The target was a bacterial DUF211 domain-containing protein.

Target sequence: MESVKRVVLDVLKPHQPNALEFSKAIAEVGNDYRVKLTVVEVDENTETLQIEIIGSSIDFEAVQATITSLGGSLHSIDEVEVLSEEDTE

Starting nanobody sequence: EVQLLESGGGEVQPGGSLRLSCAASGFENDNYDPSWYRQAPGKQREWVSTILFKGGKLYAESVKGRFTISRDNAKNTLYLQMSSLRAEDTAVYYCARHYRSSSSRSGDPRLVWGQGTLVTVKP

Folding the sequences together gives this model.
Amino acid sequence: MESVKRVVLDVLKPHQPNALEFSKAIAEVGNDYRVKLTVVEVDENTETLQIEIIGSSIDFEAVQATITSLGGSLHSIDEVEVLSEEDTE
Amino acid sequence: EVQLLESGGGEVQPGGSLRLSCAASGFENDNYDPSWYRQAPGKQREWVSTILFKGGKLYAESVKGRFTISRDNAKNTLYLQMSSLRAEDTAVYYCARHYRSSSSRSGDPRLVWGQGTLVTVKP
């Protein structure tokens, strides 16, 4: 089975929720996600982010849903790392 | 087929309370971060509150301490308890929820909106 181990996302976010809350929300999508959020640019009403997520099997649909639910917009998937495995664990 | 229906809006005096409901139908068992948004006249729609996957609750700073989001999964209903209402809370309130079909045709989750319920806080 193939599983997504790492993604790097280009995301546009409104100022609220703040970057810490936004990062925690994404991390809570999975049980073992490690999230690194970098603020690339801050405009009057929005922030441009690069978000790296590492996990054993990343549920991209759920990550995207969380981003959208908090008012964010996914602009691109900049990096993806996938591993082919027979079983997860 | 999937639908969200807000209710509970109305007119209220400053300092008053209202409880909004959002009944969901046609959704399967996934429930990605149900949310409330609002749009005041002449303004852009703004995020108000979200329940995260694991139950954590987030609120916009302007409503923190006054609004409480909750849900009843058995009734497939999202709530927003609003208290200490102010004139600036006057808006159409929308619930939003992702739809994810367990069957094939569309794999992508998409954000579904309700029609909105009007809350008017009299000056």
């Amino acid at each position: 089975m193939e599983s997504v181990k790492r993604v790097v996302l280009d995301v546009l976010k409104p100022h609220q929720p703040n970057a810490l809350e936004f990062s925690k929300a994404i991390a809570e999508v999975g049980n073992d996600y490690r999230v690194k959020l970098t603020v690339v640019e801050v405009d009057e009403n929005t922030e441009t982010l690069q978000i790296e997520i590492i996990g054993s099997s990343i549920d991209f649909e759920a990550v995207q849903a969380t981003i959208t639910s908090l008012g964010g917009s996914l602009h691109s998937i900049d990096e993806v790392e996938v591993l082919s495995e027979e079983d997860t664990e | 087929e999937v639908q969200l229906l807000e209710s509970g809006g109305g007119e209220v005096q400053p300092g008053g309370s209202l409880r909004l409901s959002c009944a969901a139908s046609g959704f399967e068992n996934d429930n990605y971060d149900p949310s409330w948004y609002r749009q005041a006249p002449g303004k852009q729609r703004e995020w108000v509150s979200t329940i995260l996957f694991k139950g954590g609750k987030l609120y916009a700073e302007s409503v923190k301490g006054r609004f409480t989001i909750s849900r009843d999964n058995a009734k497939n209903t999202l709530y927003l308890q609003m208290s200490s209402l102010r004139a600036e809370d006057t808006a159409v309130y929308y619930c939003a929820r992702h739809y994810r079909s367990s069957s094939s045709r569309s794999g992508d989750p998409r954000l579904v909106w309700g029609q909105g319920t009007l809350v008017t806080v009299k000056p």

All structures here were modelled, so every effect on binding is a prediction rather than a measurement.

The first candidate, F53Y with P109H, was predicted to bind about as well as the starting nanobody. In the binder's CDR3, Pro109 had rested against target Glu61, and histidine kept that contact while also reaching target Gln64. Tyr53 in CDR2 only grazed target Val29, and a framework hydrogen bond to target Gln16 disappeared. The starting design remained the current lead, the sequence on which each candidate was built until one improved on it.

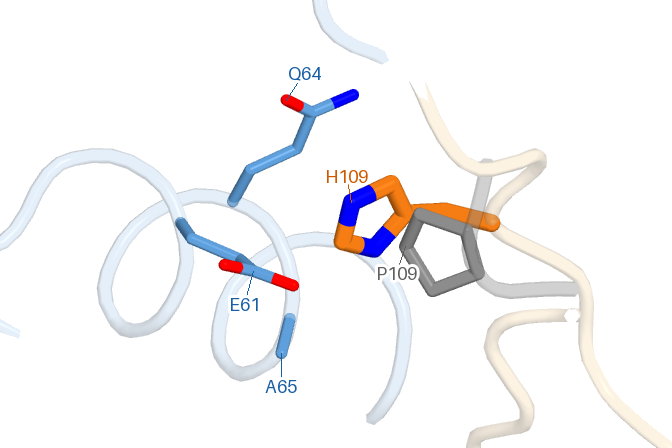
P109H beside target Glu61, Gln64 and Ala65, with the old side chain in gray, the new one in orange and target residues in blue. In every panel, a dashed line is a polar contact in that particular model; the discussion ignores those that don't recur across predictions.

With K54V and G107N, computed binding went down sharply. Binder Lys54 in CDR2 had lain against target Glu28 and hydrogen-bonded to the backbone of target Gly30, whereas binder Gly107 had hardly met the target. The candidate could not be placed reliably. Valine lacks lysine's reach and its amino group, a plausible cost, although either swap could have been responsible.

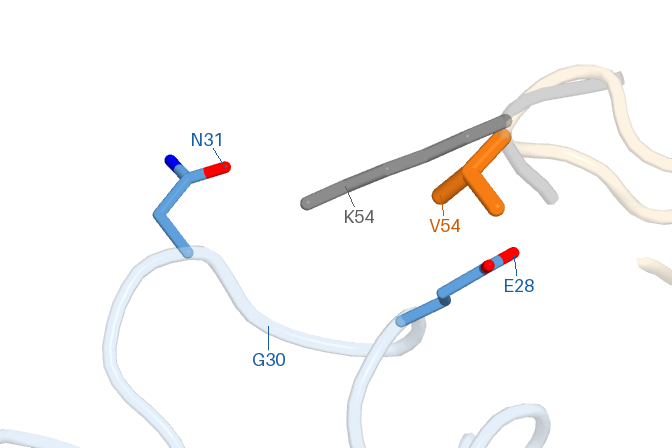
K54V overlaid on the current lead's pose, near target Glu28, Gly30 and Asn31.

Pairing R100M with L111T was predicted to diminish binding greatly, and no dependable pose emerged. In CDR3, Arg100 had formed salt bridges with target Asp59 and Glu61, while Leu111 had brushed target Thr68. Methionine retains much of arginine's length but has no charge to offer these acids. The smaller, more polar side chain at 111 may have added to the loss.

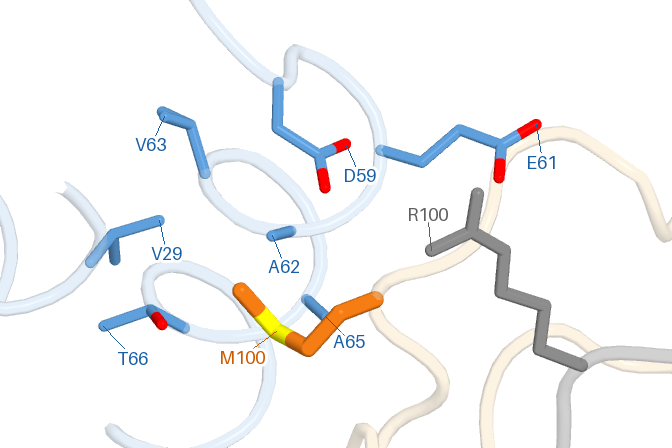
R100M overlaid on the current lead's pose, with target Asp59, Glu61 and their neighbours.

The CDR2 swaps L52I and L58T were computed to be strongly unfavorable. Binder Leu52 had packed against target Ala25, and Leu58 against target Glu21 and Leu70. The new contacts could not be established, but branching near the backbone at 52 and a shorter, polar residue at 58 probably covered this helical surface less well.

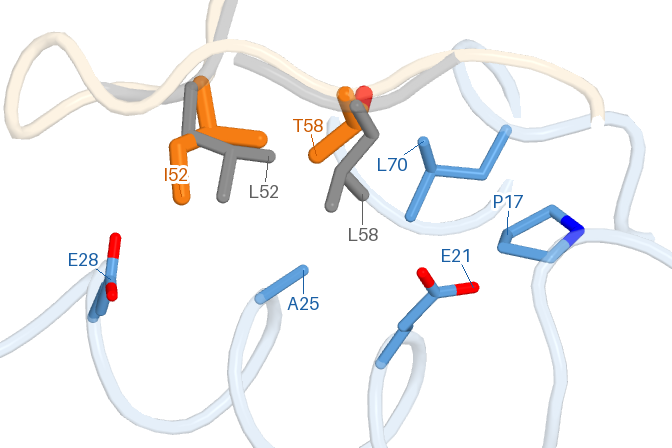
L52I and L58T superimposed on the current lead's pose, near target Glu21, Ala25 and Leu70.

A candidate carrying T50D and K54R was predicted to bind far worse. Binder Thr50 had sat against target Leu70, and Lys54 had reached target Glu28 and Gly30. With no trustworthy pose, the explanation remained an inference: arginine preserved a long, positive side chain, whereas aspartate would have pressed a charge against a hydrophobic residue, where shedding water is costly.

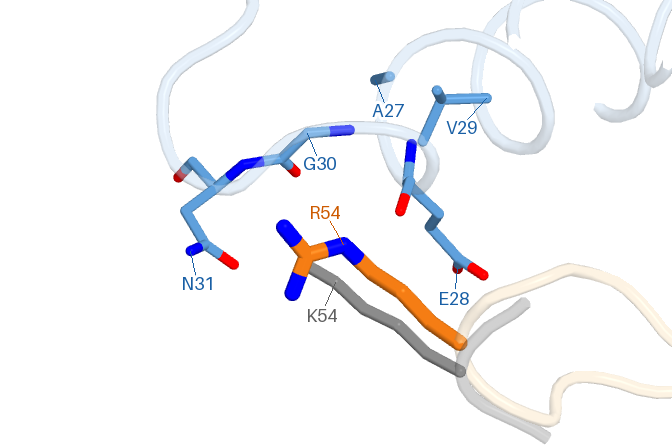
K54R overlaid on the current lead's pose, alongside target Ala27 through Asn31.

Computed binding went down when L52I was combined with R100S. Binder Ile52 still packed against target Ala25 and also met Glu28, suggesting that isoleucine could be accommodated. Binder Ser100, however, only skimmed target Glu61, and arginine's salt bridges were gone. That loss was the likelier cause, and small packing gains elsewhere did not make up the difference.

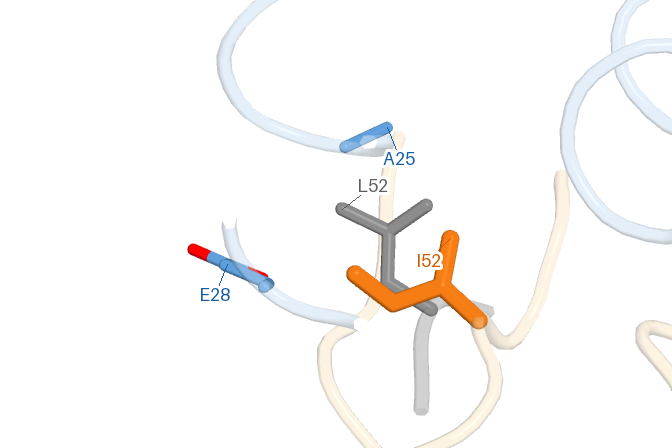
L52I beside target Ala25 and Glu28.

R100A together with P109V was predicted to diminish binding. Binder Ala100 made no lasting contact where arginine had paired with target Asp59 and Glu61, and Val109 scarcely reached target Glu61. Binder Tyr32 also lost its packing against target Ala62. As with serine, the result suggested that this acidic patch favored a long, positively charged partner.

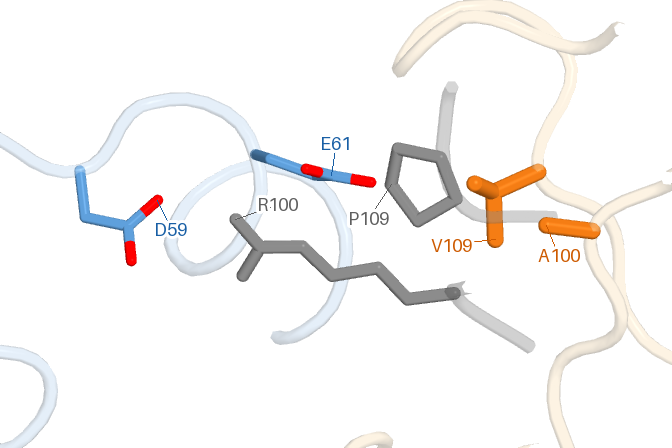
R100A and P109V with target Asp59 and Glu61.

The CDR3 pair G107P and L111T was computed to be highly unfavorable and gave no reliable pose. Binder Gly107 and Leu111 had only lightly touched target Glu61 and Thr68, respectively, so direct contacts did not explain so large a drop. Proline may have restricted the loop's shape, or leucine may have helped to support it.

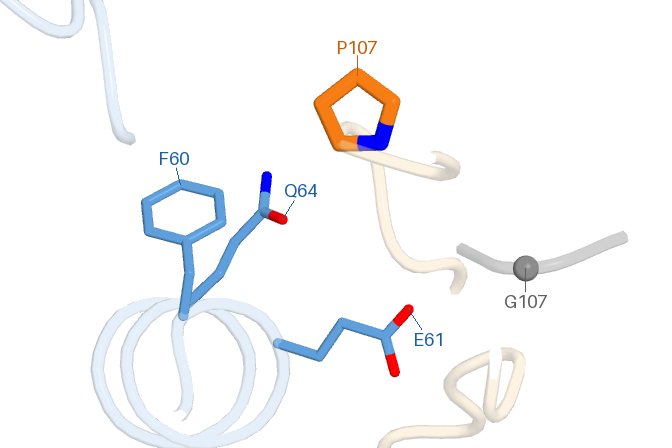
G107P superimposed on the current lead's pose, near target Phe60, Glu61 and Gln64.

With K54R and H98D, the nanobody was predicted to bind worse. Binder Arg54 stayed engaged, hydrogen-bonding to target Asn31 and the backbone of target Glu28 in place of lysine's contacts. In CDR3, His98 had packed against target Ala65 and Thr68 and hydrogen-bonded to Ser69, but Asp98 retained only the Ala65 contact. Reduced coverage of the helix and a negative charge near an acidic surface were plausible causes, though neither swap was tested alone.

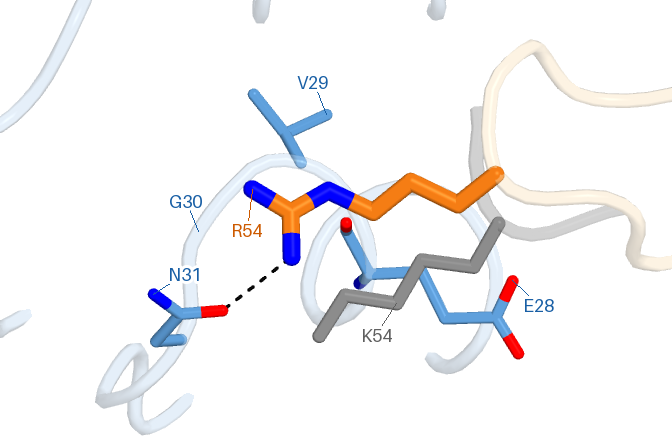
K54R with target Glu28, Val29, Gly30 and Asn31.

Y32I and L52K sent computed binding steeply down. Tyr32 in CDR1 had lain across target Ala62 and Ala65, and binder Leu52 had covered target Ala25. Alanines leave shallow nonpolar patches on a helix, well suited to a ring or a leucine. The candidate had no clear placement, but removing the ring and bringing a charge to such a patch could each have hurt.

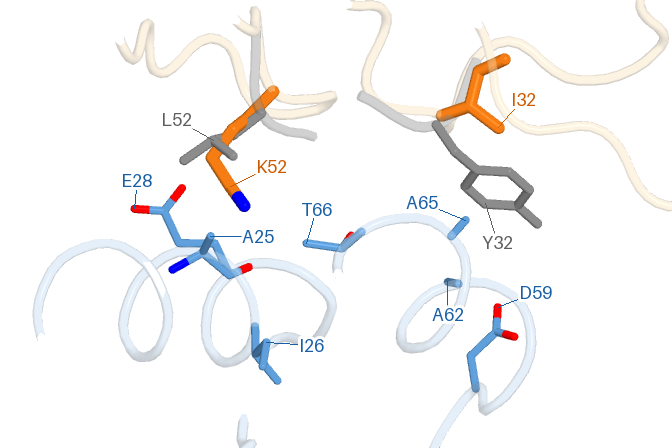
Y32I and L52K overlaid on the current lead's pose, near target Ala25, Ala62 and Ala65.

The candidate with K54G and R100Y was predicted to bind much worse, and its position on the target was uncertain. The swaps removed positive side chains from both CDR2 and CDR3, one formerly beside target Glu28 and the other paired with target Asp59 and Glu61. The binder probably became a poorer electrostatic match for this acidic face.

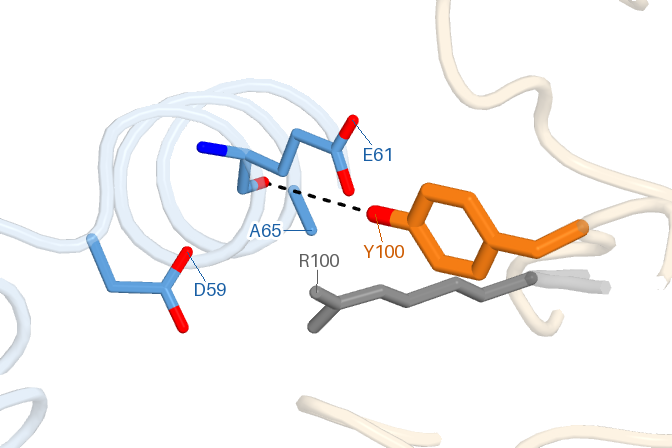
R100Y near target Asp59, Glu61 and Ala65.

Combining S35T with L58N was computed to be very unfavorable. Binder Ser35 had hydrogen-bonded to the backbone of target Ser69, and Leu58 had leaned on target Glu21 and Leu70. No convincing pose was found. Threonine keeps the hydroxyl, but its extra methyl might have crowded the backbone contact, while polar asparagine would have been a poor substitute for leucine's hydrocarbon surface.

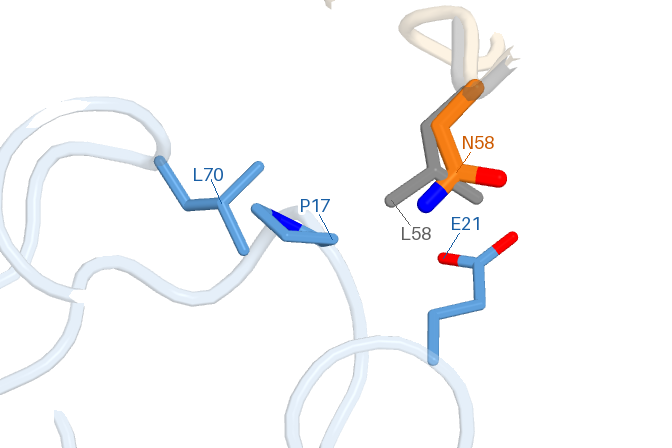
L58N superimposed on the current lead's pose, beside target Pro17, Glu21 and Leu70.

F53L and P109V left computed binding essentially unchanged. Neither phenylalanine nor leucine at binder position 53 held a steady contact, and Val109 packed against target Glu61 as proline had. Binder Thr50 gained a hydrogen bond to the backbone of target Ser69, and binder Tyr37 gained packing against target Gly71, without evident benefit. Both swaps seemed tolerated, but neither was kept.

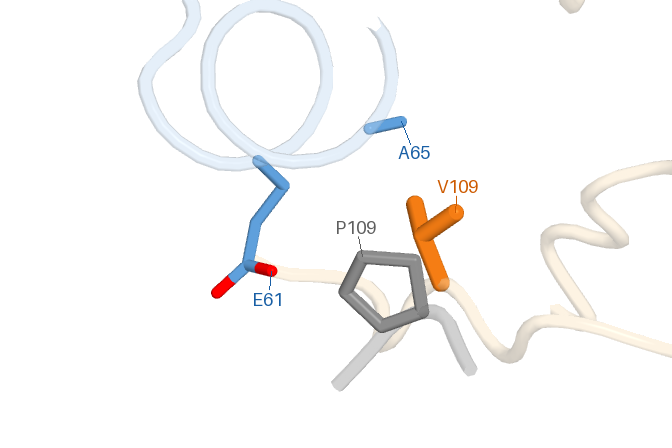
P109V beside target Glu61 and Ala65.

D33H with L111Y was predicted to diminish binding severely. Asp33 in CDR1 had fitted closely against the target helix, hydrogen-bonding to Thr66 through its side chain and to Ser69 through its backbone. Binder Leu111 had just reached target Thr68. Larger rings may have been hard to fit at either site, although the model was too uncertain to show this.

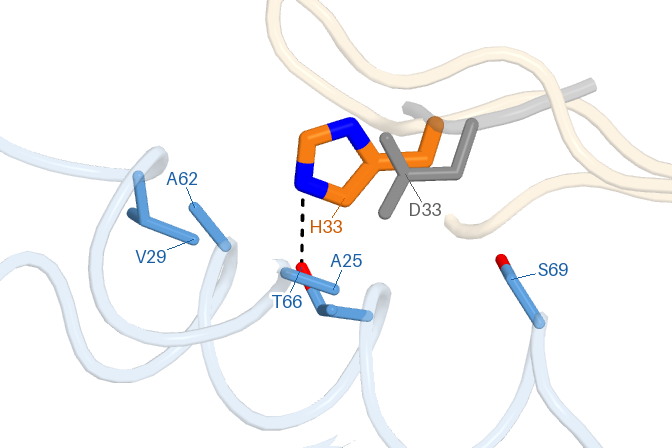
D33H among target Ala62, Thr66, Ser69 and nearby residues.

Computed binding went far down with D33P and L52Y. Proline could not reproduce the side-chain hydrogen bond from binder Asp33 to target Thr66, and tyrosine brought a bulky ring to where binder Leu52 had met target Ala25. Crowding at 52 was one possible cause, but this candidate lacked a reliable pose and could not separate the two effects.

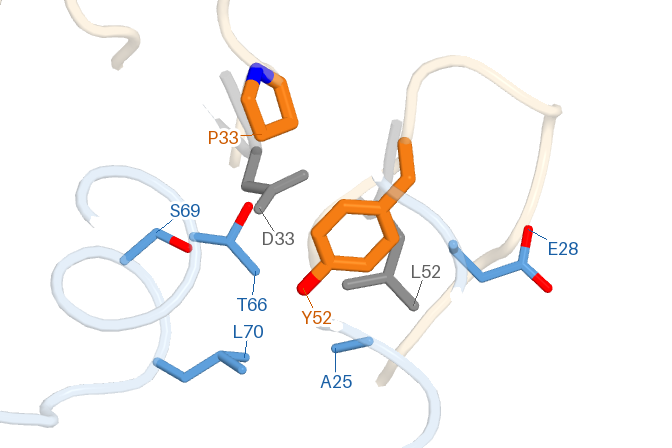
D33P and L52Y with target Ala25, Glu28, Thr66, Ser69 and Leu70.

The swaps Y32F and D108L were computed to be roughly neutral. Binder Phe32 covered target Ala62 and Ala65 just as tyrosine had, suggesting that the ring mattered more than its hydroxyl. Leu108 in CDR3 turned a glancing contact with target Glu61 into packing, with no clear net gain. The starting design was still the current lead.

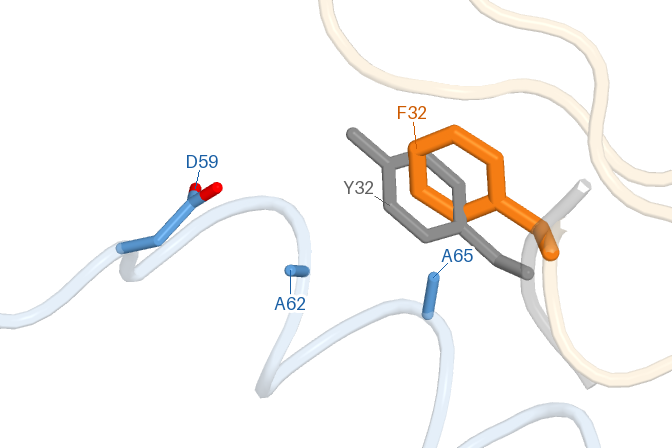
Y32F beside target Asp59, Ala62 and Ala65.

A candidate with H98F and G107L was predicted to bind better and became the current lead. Binder Phe98 kept histidine's packing against target Ala65 and Thr68 while giving up the hydrogen bond to Ser69, so that bond appeared dispensable. A nonpolar ring may have suited the methyl groups of these residues, which would also fit the poorer result with aspartate. Binder Leu107 made no steady contact, but an indirect contribution through the loop could not be excluded.

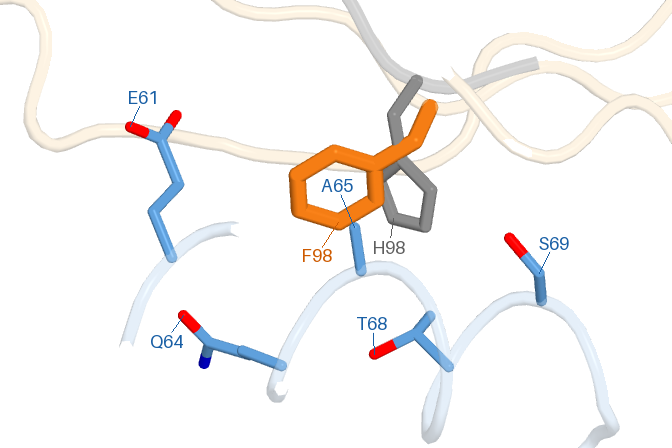
H98F with target Glu61, Gln64, Ala65, Thr68 and Ser69.

Adding F53G and G56S was predicted to boost binding, and both swaps were carried forward. In CDR2, Gly56 had only grazed target Glu28, whereas Ser56 hydrogen-bonded to it, a small hydroxyl being a good partner for a carboxylate. Binder Gly53 gave up merely a faint contact with target Val29. The new bond offered the most direct explanation, though glycine might also have let the loop settle differently.

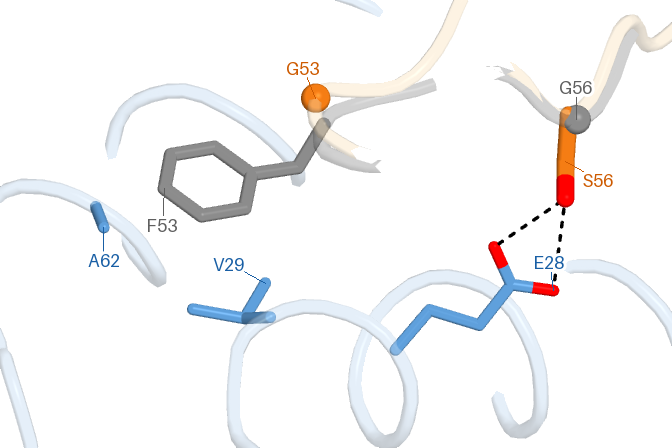
F53G and G56S near target Glu28, Val29 and Ala62.

With the CDR1 swaps E28P and D33P added to the current lead, computed binding went up, and both were kept. The binder's own residue 28 had no steady target contact before or after. Binder Pro33 lost aspartate's hydrogen bond to target Thr66, but packed against Thr66 and Ser69 and preserved the backbone hydrogen bond to Ser69. Binder Tyr32 and Phe98 also gained packing against target Glu61, as did Leu58 against target Glu21. Either proline may have stiffened the loop in a useful shape. The earlier drop with D33P therefore probably reflected its partner, L52Y, or the different surrounding sequence.

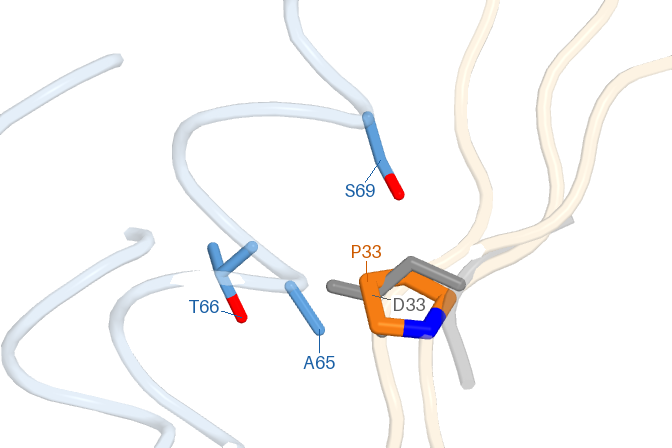
D33P beside target Ala65, Thr66 and Ser69.

The best design overall combined E28P, D33P, F53G, G56S, H98F and G107L, and was predicted to bind far better than the starting nanobody, with a confidently modelled interface.

Final sequence: EVQLLESGGGEVQPGGSLRLSCAASGFPNDNYPPSWYRQAPGKQREWVSTILGKGSKLYAESVKGRFTISRDNAKNTLYLQMSSLRAEDTAVYYCARFYRSSSSRSLDPRLVWGQGTLVTVKP

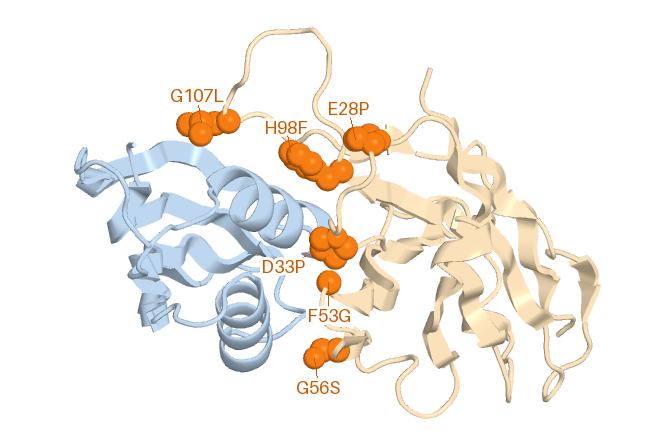
The whole final complex, with the target in pale blue, the binder in pale orange and side chains that differ from the start as orange spheres.

Taken together, the predictions favored a binder that covered the target helix from Glu61 to Leu70 with largely nonpolar side chains: aromatic rings at binder positions 32 and 98, a compact proline at 33 and leucine at 111. Binder Trp47, Thr50, Leu52 and Leu58 extended this cover over target Pro17, Ala25 and Leu70, while binder Ser35 and Tyr37 hydrogen-bonded to the target backbone at the helix end. The target's acids were best met by positive or hydrogen-bonding side chains, with binder Arg100 at target Glu61, Lys54 and Ser56 at target Glu28, and framework Lys64 at target Glu21.

Binder positions 53, 108 and 109 appeared more forgiving. The predictions disfavored candidates that removed the positive charge at 54 or 100, put an acid at 50 or 98, placed a charge or large ring at 52, shortened Leu58 to a polar residue, or replaced Leu111. Because the swaps came in pairs, each of these single-position preferences remained an inference.